The target was a DUF6504 domain-containing protein from an unclassified member of the Anaerolineae, and the sequence used may represent one domain of it.

Target sequence: MTSVEYRELVTVVPLTCGKLPLEFTWRGRRHRVRSVESFHTETKSHRNGVIQRRFFRLRTASGMRCLLSQEVERETWHLEKVLINQGGVR

The starting design was a minibinder of 75 residues.

Starting sequence: MARREPVVPFDVDRFLELMREFTTDDELAERVLRAFEKRANSPDVSPDTRELLRMMIEVFREEHEEVRRRRRAAQ

Here is the predicted structure of the unmutated complex.
Amino acid sequence: MTSVEYRELVTVVPLTCGKLPLEFTWRGRRHRVRSVESFHTETKSHRNGVIQRRFFRLRTASGMRCLLSQEVERETWHLEKVLINQGGVR
Amino acid sequence: MARREPVVPFDVDRFLELMREFTTDDELAERVLRAFEKRANSPDVSPDTRELLRMMIEVFREEHEEVRRRRRAAQ
């Protein structure tokens, strides 16, 4: 499996409550989320608090697979990486 | 050996269709929410899966409330 890291800020249109991504805009293009393939959270403790991130491995309607992250406290989203080399099946 | 990450396939279009079909009737919506809550409270689900289920429950409740608002506006 090959991936390209971007770690770029994106704008997300969530489903209600700001939690589940429905659509995101990356480099001026809109991408509709088709499915969430996996989900996990990471929590890091720092002297001044706790940082919680949610990671969504997504497949878009166009077939792009990517890892999207949300920093929960700041409500910011990043496209962490795009997964390549899937062979085009599903 | 235990799997390190939960696999939670979640088809957004199918979830949206579920919401459309089952939020139009208060009794049906409550039964779906109860089923989600029972699954979310199961000791067999991982903390990550439980959090995802809780997010899905919140989305379902908000859609149900939106449907109820539309019904009130149409009366």

The site on the target comprised strand residues, including Leu22, Arg32, Arg34 to Glu37, Phe39 to Thr41, Arg54 and Phe56, and loop residues, including Leu15 to Cys17, Lys19, Leu20 and Val33. Binder Phe10 and Val12 formed backbone hydrogen bonds with target Val36 and Arg34, respectively, while the binder's third helix ran from target Thr41 across Phe39 to Thr16. All structures and effects described here were computed, by comparing predicted interfaces, and none was measured. Each design was made from and compared with the best so far, termed the template.

The first design changed Glu62 to Asp, and predicted binding was unchanged. In the binder's third helix, the glutamate had rested against target Thr16, whereas the shorter aspartate made no consistent contact. That interaction apparently contributed little, and the starting design remained the template.

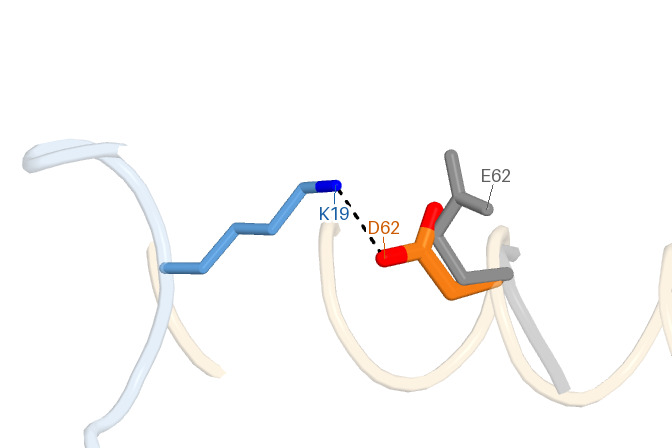
Glu62 to Asp near target Lys19, with the earlier binder laid onto the new pose; close-ups show old side chains in gray, new ones in orange and target residues in blue. The close-ups each come from a single predicted structure, whose polar contacts are dashed; a bond that most other predictions lack is treated as absent in the text.

Combining Glu5 to Tyr, Pro9 to Trp and Asp48 to Thr made no appreciable difference in silico. In the binder's N-terminal loop, position 5 stayed clear of the target, while Trp9 lay against target Glu37, which proline had only grazed. In the third helix, Thr48 lost the aspartate's hydrogen bonds to target Thr41 and its contact with His40. The pose shifted, and binder Glu51 lost its salt bridge to target Arg54. Gains and losses may have cancelled, and none of the substitutions was kept.

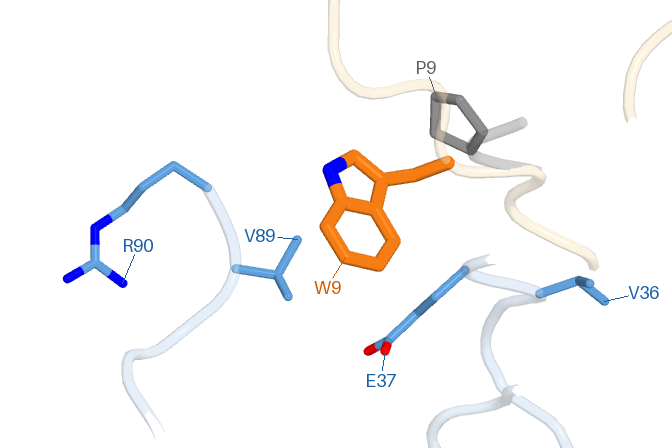
Pro9 to Trp, with target Val36, Glu37, Val89 and Arg90.

With Asp48 changed to Phe, the binder was predicted to bind worse. The aspartate had lain against target Phe39 and His40 and hydrogen-bonded to Thr41. The variant could not be placed reliably on the target, so its contacts were unknown. Since threonine had been tolerated in the preceding combination, the bulk of the ring was a likelier cause than the missing hydrogen bonds alone. The template retained Asp48.

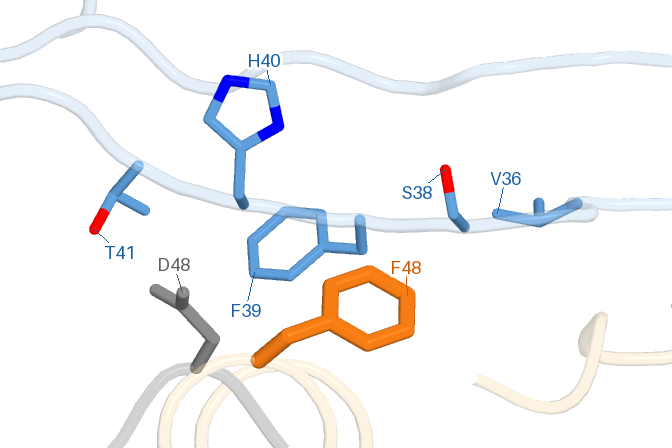
Asp48 to Phe, laid onto the earlier design's pose, with target Val36 and Ser38 to Thr41.

Substituting Glu51 to Ile left predicted binding where it was. Isoleucine preserved this third-helix position's contact with target Phe39 but could not form the salt bridge to Arg54. The charge pair therefore seemed dispensable, although the substitution offered no reason to replace the template.

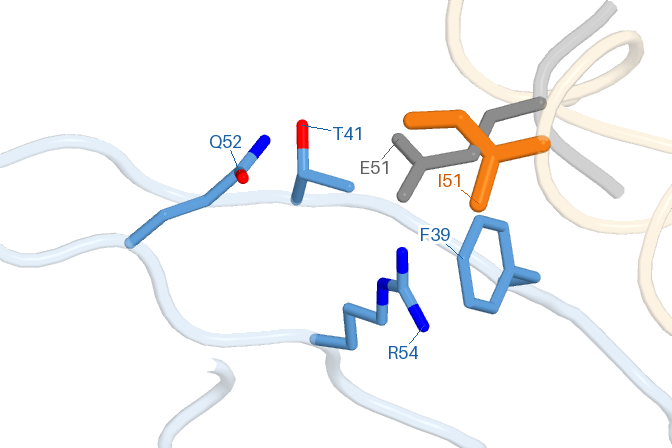
Glu51 to Ile, with target Phe39, Thr41, Gln52 and Arg54.

The design carrying Met55 to Phe outperformed the template in silico. From the middle of the third helix, methionine had reached target Lys19, Leu20, Phe39, Arg54 and Phe56. Phenylalanine kept Lys19, Phe39 and Phe56, and a rigid ring plausibly fitted these aromatic neighbours better than a flexible chain did. Elsewhere, binder Phe15 met target Leu20 and binder Glu62 met target Lys19, while binder Glu51 gained contact with target His40 and lost its salt bridge to Arg54. This design became the template.

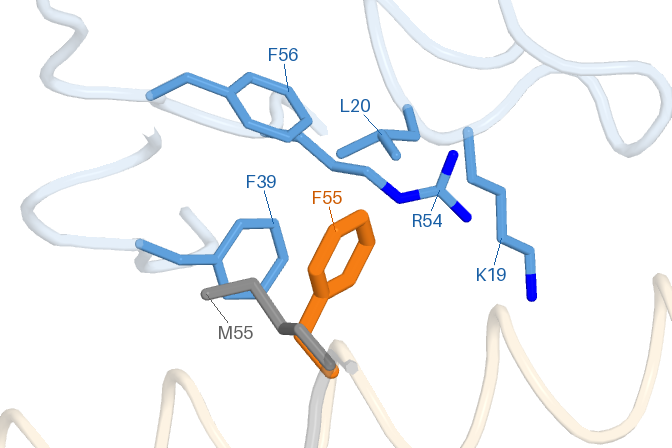
Met55 to Phe, with the earlier binder laid onto the new pose, beside target Lys19, Leu20, Phe39, Arg54 and Phe56.

When Asp13 to Ala, Leu16 to Tyr and Glu62 to Gln were introduced together, predicted binding was greatly reduced. In the binder's first helix, Ala13 gave up salt bridges to target Arg32 and Arg34, and Tyr16 contacted target Leu15 where leucine had contacted Leu22. Gln62 still touched target Lys19 but no longer paired with its charge. Removing acids opposite basic residues, enlarging position 16, or both could have been responsible. The combination was discarded.

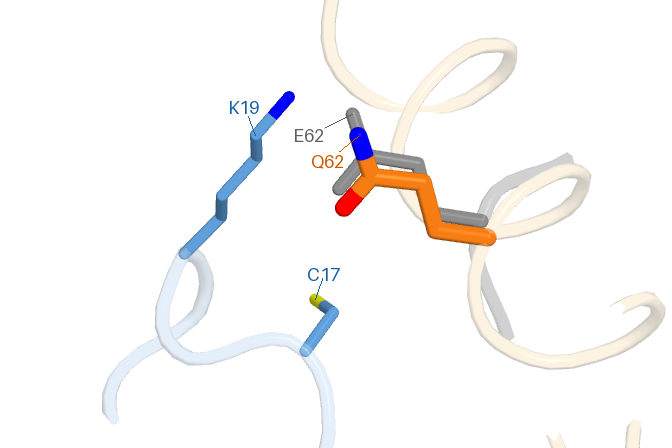
Glu62 to Gln, with target Cys17 and Lys19.

Asp13 to Asn, made alone, had no evident effect on predicted binding. Like alanine, asparagine lost the salt bridges to target Arg32 and Arg34 and only brushed the latter. Loss of those bridges was thus unlikely, by itself, to explain the preceding result. Asp13 stayed in the template.

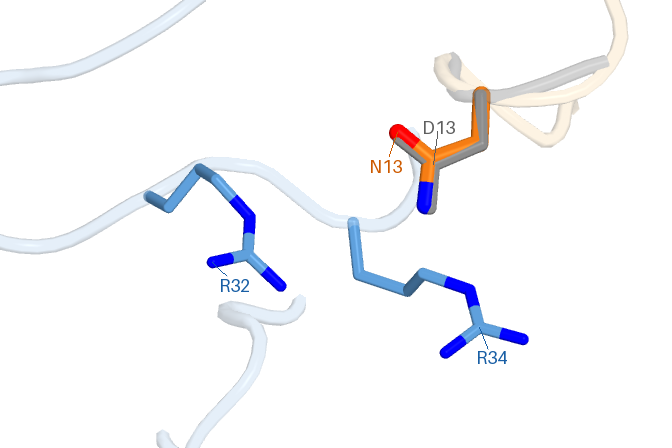
Asp13 to Asn, with target Arg32 and Arg34.

A design with Glu58 changed to Leu was predicted to bind about as well as the template. Leucine, in the third helix, maintained contact with target Lys19 without the glutamate's salt bridge. Lysine has a long aliphatic stem, and nonpolar contact with it may have compensated. The substitution was not adopted.

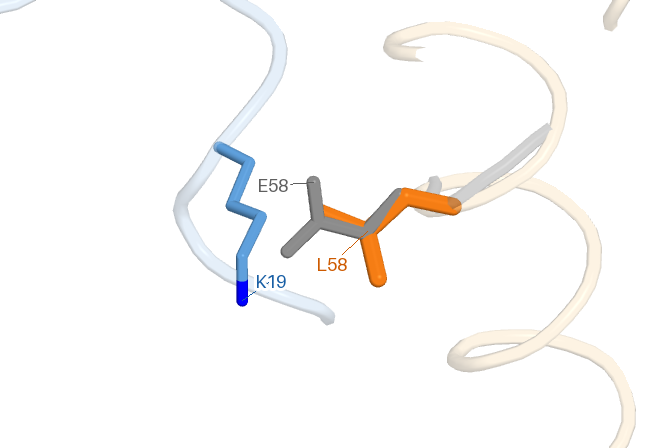
Glu58 to Leu, with target Lys19.

For Glu63 to Ser, predicted binding was unchanged. Further along the third helix, the glutamate had lain against target Leu15, Thr16 and Cys17 and hydrogen-bonded to the backbone of the latter two. Serine made only marginal contact with this loop, while binder Phe55 gained contact with target Leu20. The hydrogen bonds seemed to provide little net benefit, and the template stood.

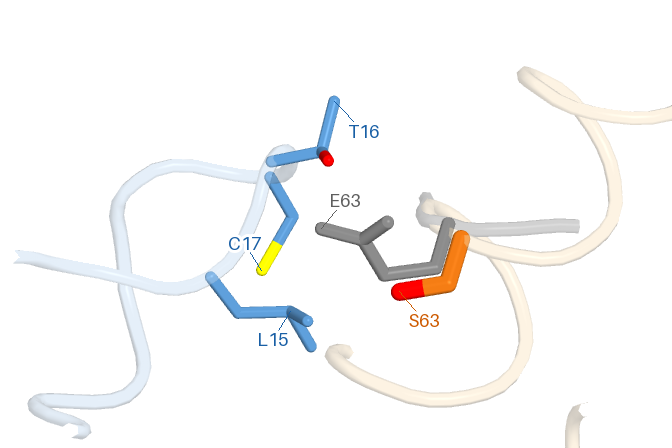
Glu63 to Ser, with target Leu15, Thr16 and Cys17.

Changing Glu63 to Val produced a design that matched the template in silico. Valine retained contact with target Leu15 but could not hydrogen-bond to the loop, and binder Phe55 again reached target Leu20. Position 63 thus appeared to accept acidic, small polar and nonpolar side chains alike. Glutamate was retained.

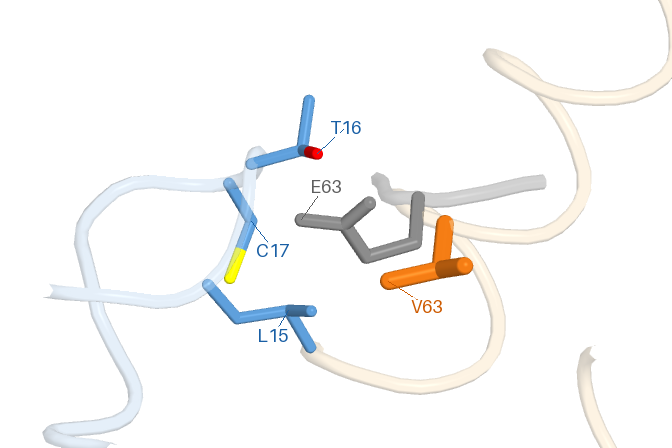
Glu63 to Val, with target Leu15, Thr16 and Cys17.

Glu62 to Asp, now made in the template containing Phe55, neither improved nor reduced predicted binding. Aspartate preserved the salt bridge to target Lys19 and rested against Cys17, with which binder Val59 lost contact. Either acid could apparently serve the lysine, and the template was left as it was.

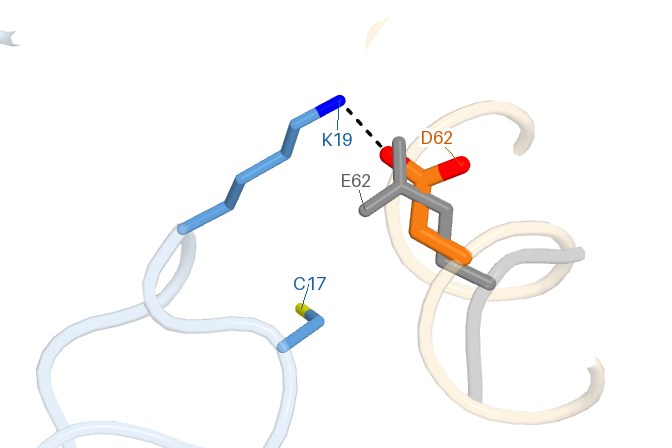
Glu62 to Asp, with target Cys17 and Lys19.

The substitution Phe10 to Met gave comparable predicted binding. This loop position kept its backbone hydrogen bond and contact with target Val36, and methionine also reached Leu20. Binder Leu16 and Phe55 gained contacts with target Leu15 and Leu20, respectively, while binder Asp13 lost its salt bridge to target Arg34. An aromatic ring seemed unnecessary here, but methionine was not carried forward.

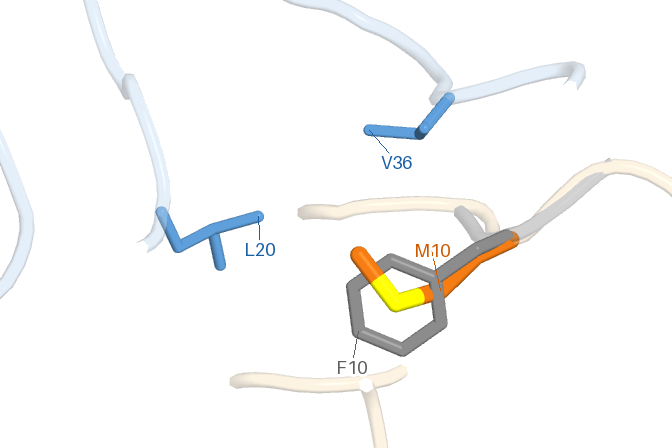
Phe10 to Met, with target Leu20 and Val36.

With Pro9 changed to Ile, predicted binding was improved. Proline had only skimmed target Ser35, Val36 and Glu37, whereas isoleucine settled against Glu37. Binder Val12 and Phe55 now contacted target Leu20 in place of binder Phe15, and binder Leu52 reached target Ser38. Isoleucine favours extended backbones, which may have helped the loop lie along the target strand. Contact with Glu37 might not be the whole explanation, since Trp9 had also made it in a combination that brought no gain. This design became the template.

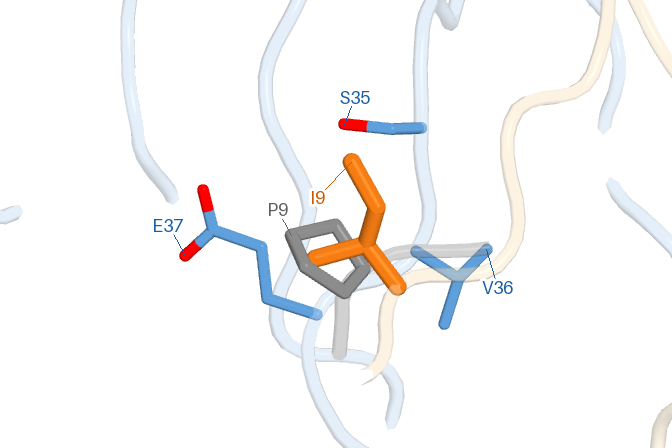
Pro9 to Ile, with target Ser35, Val36 and Glu37.

Glu51 to Arg left the design level with the template in silico. Arginine only grazed target Phe39 and His40, against which glutamate had rested, while binder Glu63 regained contact with target Thr16. Tolerance of a charge reversal, as of isoleucine earlier, suggested that position 51 was permissive. The substitution was set aside.

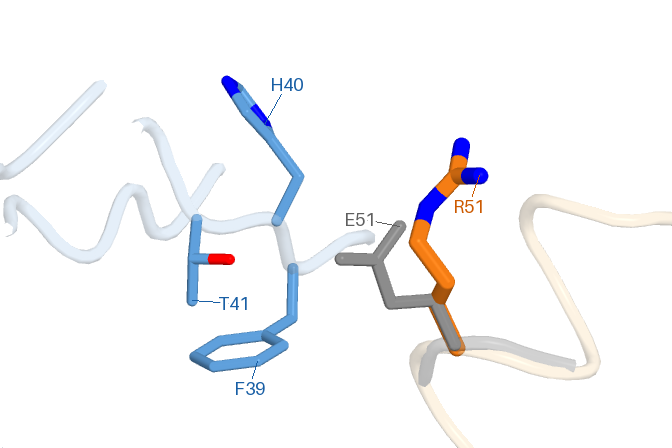
Glu51 to Arg, with target Phe39, His40 and Thr41.

A design combining Phe10 to Leu, Asp11 to Glu and Glu62 to Asp was predicted to bind better. Leu10 kept the backbone hydrogen bond to target Val36 and the contact with Leu20, but no longer lay against Val36. The adjacent Glu11 lost the aspartate's salt bridge to target Arg34, as did binder Asp13. Asp62 maintained the bridge to target Lys19 and added Cys17. In the first helix, Val12 exchanged target Leu20 for Val33, and Leu16 engaged target Leu15 and Leu22. Closer nonpolar seating of that helix may have outweighed the lost charge pairs, although no single substitution could be credited. All three entered the template.

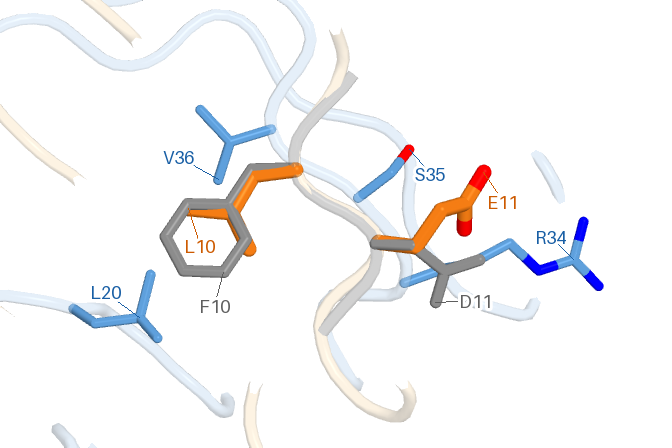
Phe10 to Leu and Asp11 to Glu, with target Leu20, Arg34, Ser35 and Val36.

Together, Leu16 to Val, Ser42 to Asp and Glu51 to Arg left predicted binding unchanged. The smaller Val16 largely withdrew from target Leu15 and Leu22, while binder Met19 reached Leu15, perhaps compensating. Binder position 42, in a loop, remained away from the target. Arg51 kept contact with target His40 and hydrogen-bonded to the backbone of Phe39, where glutamate had bonded to that of Thr41. The template was retained.

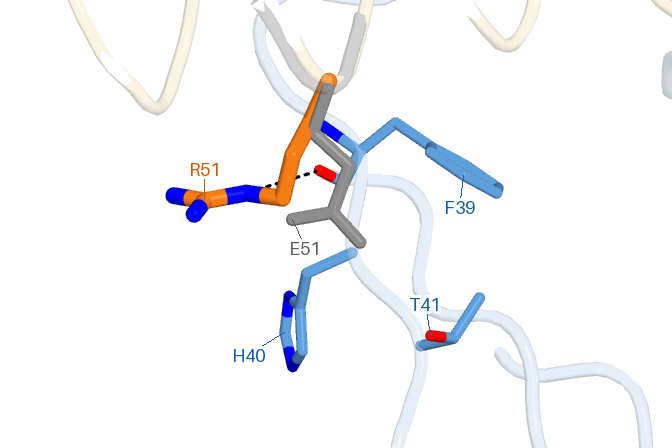
Glu51 to Arg, with target Phe39, His40 and Thr41.

The best design overall therefore carried Pro9 to Ile, Phe10 to Leu, Asp11 to Glu, Met55 to Phe and Glu62 to Asp. It was predicted to bind far better than the starting design, and its interface was modelled with confidence.

Final sequence: MARREPVVILEVDRFLELMREFTTDDELAERVLRAFEKRANSPDVSPDTRELLRFMIEVFRDEHEEVRRRRRAAQ

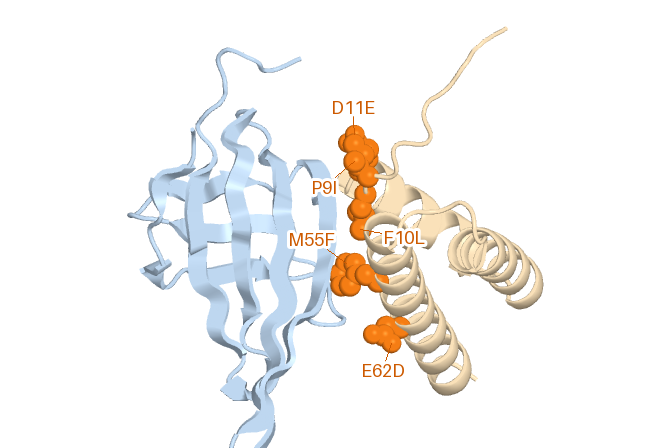
The final complex, with the target in pale blue, the binder in pale orange and side chains that differ from the start as orange spheres.

Taken together, the predictions favoured a binder that paired its backbone with the target strand and covered the neighbouring nonpolar surface. Binder positions 10 and 12 supplied the hydrogen bonds to target Val36 and Arg34, with a nonpolar side chain at 10 and valine at 12. The clearest preferences were for isoleucine over proline at position 9, beside target Glu37, and for phenylalanine over methionine at position 55, against target Lys19, Leu20, Phe39 and Phe56. Leucine at position 16 covered target Leu15 and Leu22, although valine was tolerated in combination, and either acid at position 62 suited target Lys19.

Salt bridges and side-chain hydrogen bonds from binder positions 13, 51, 58 and 63 could each be given up without evident predicted cost. The predictions argued against phenylalanine at position 48, near target His40 and Thr41, and strongly against combining Ala13, Tyr16 and Gln62 in the binder, whose separate contributions remained unresolved.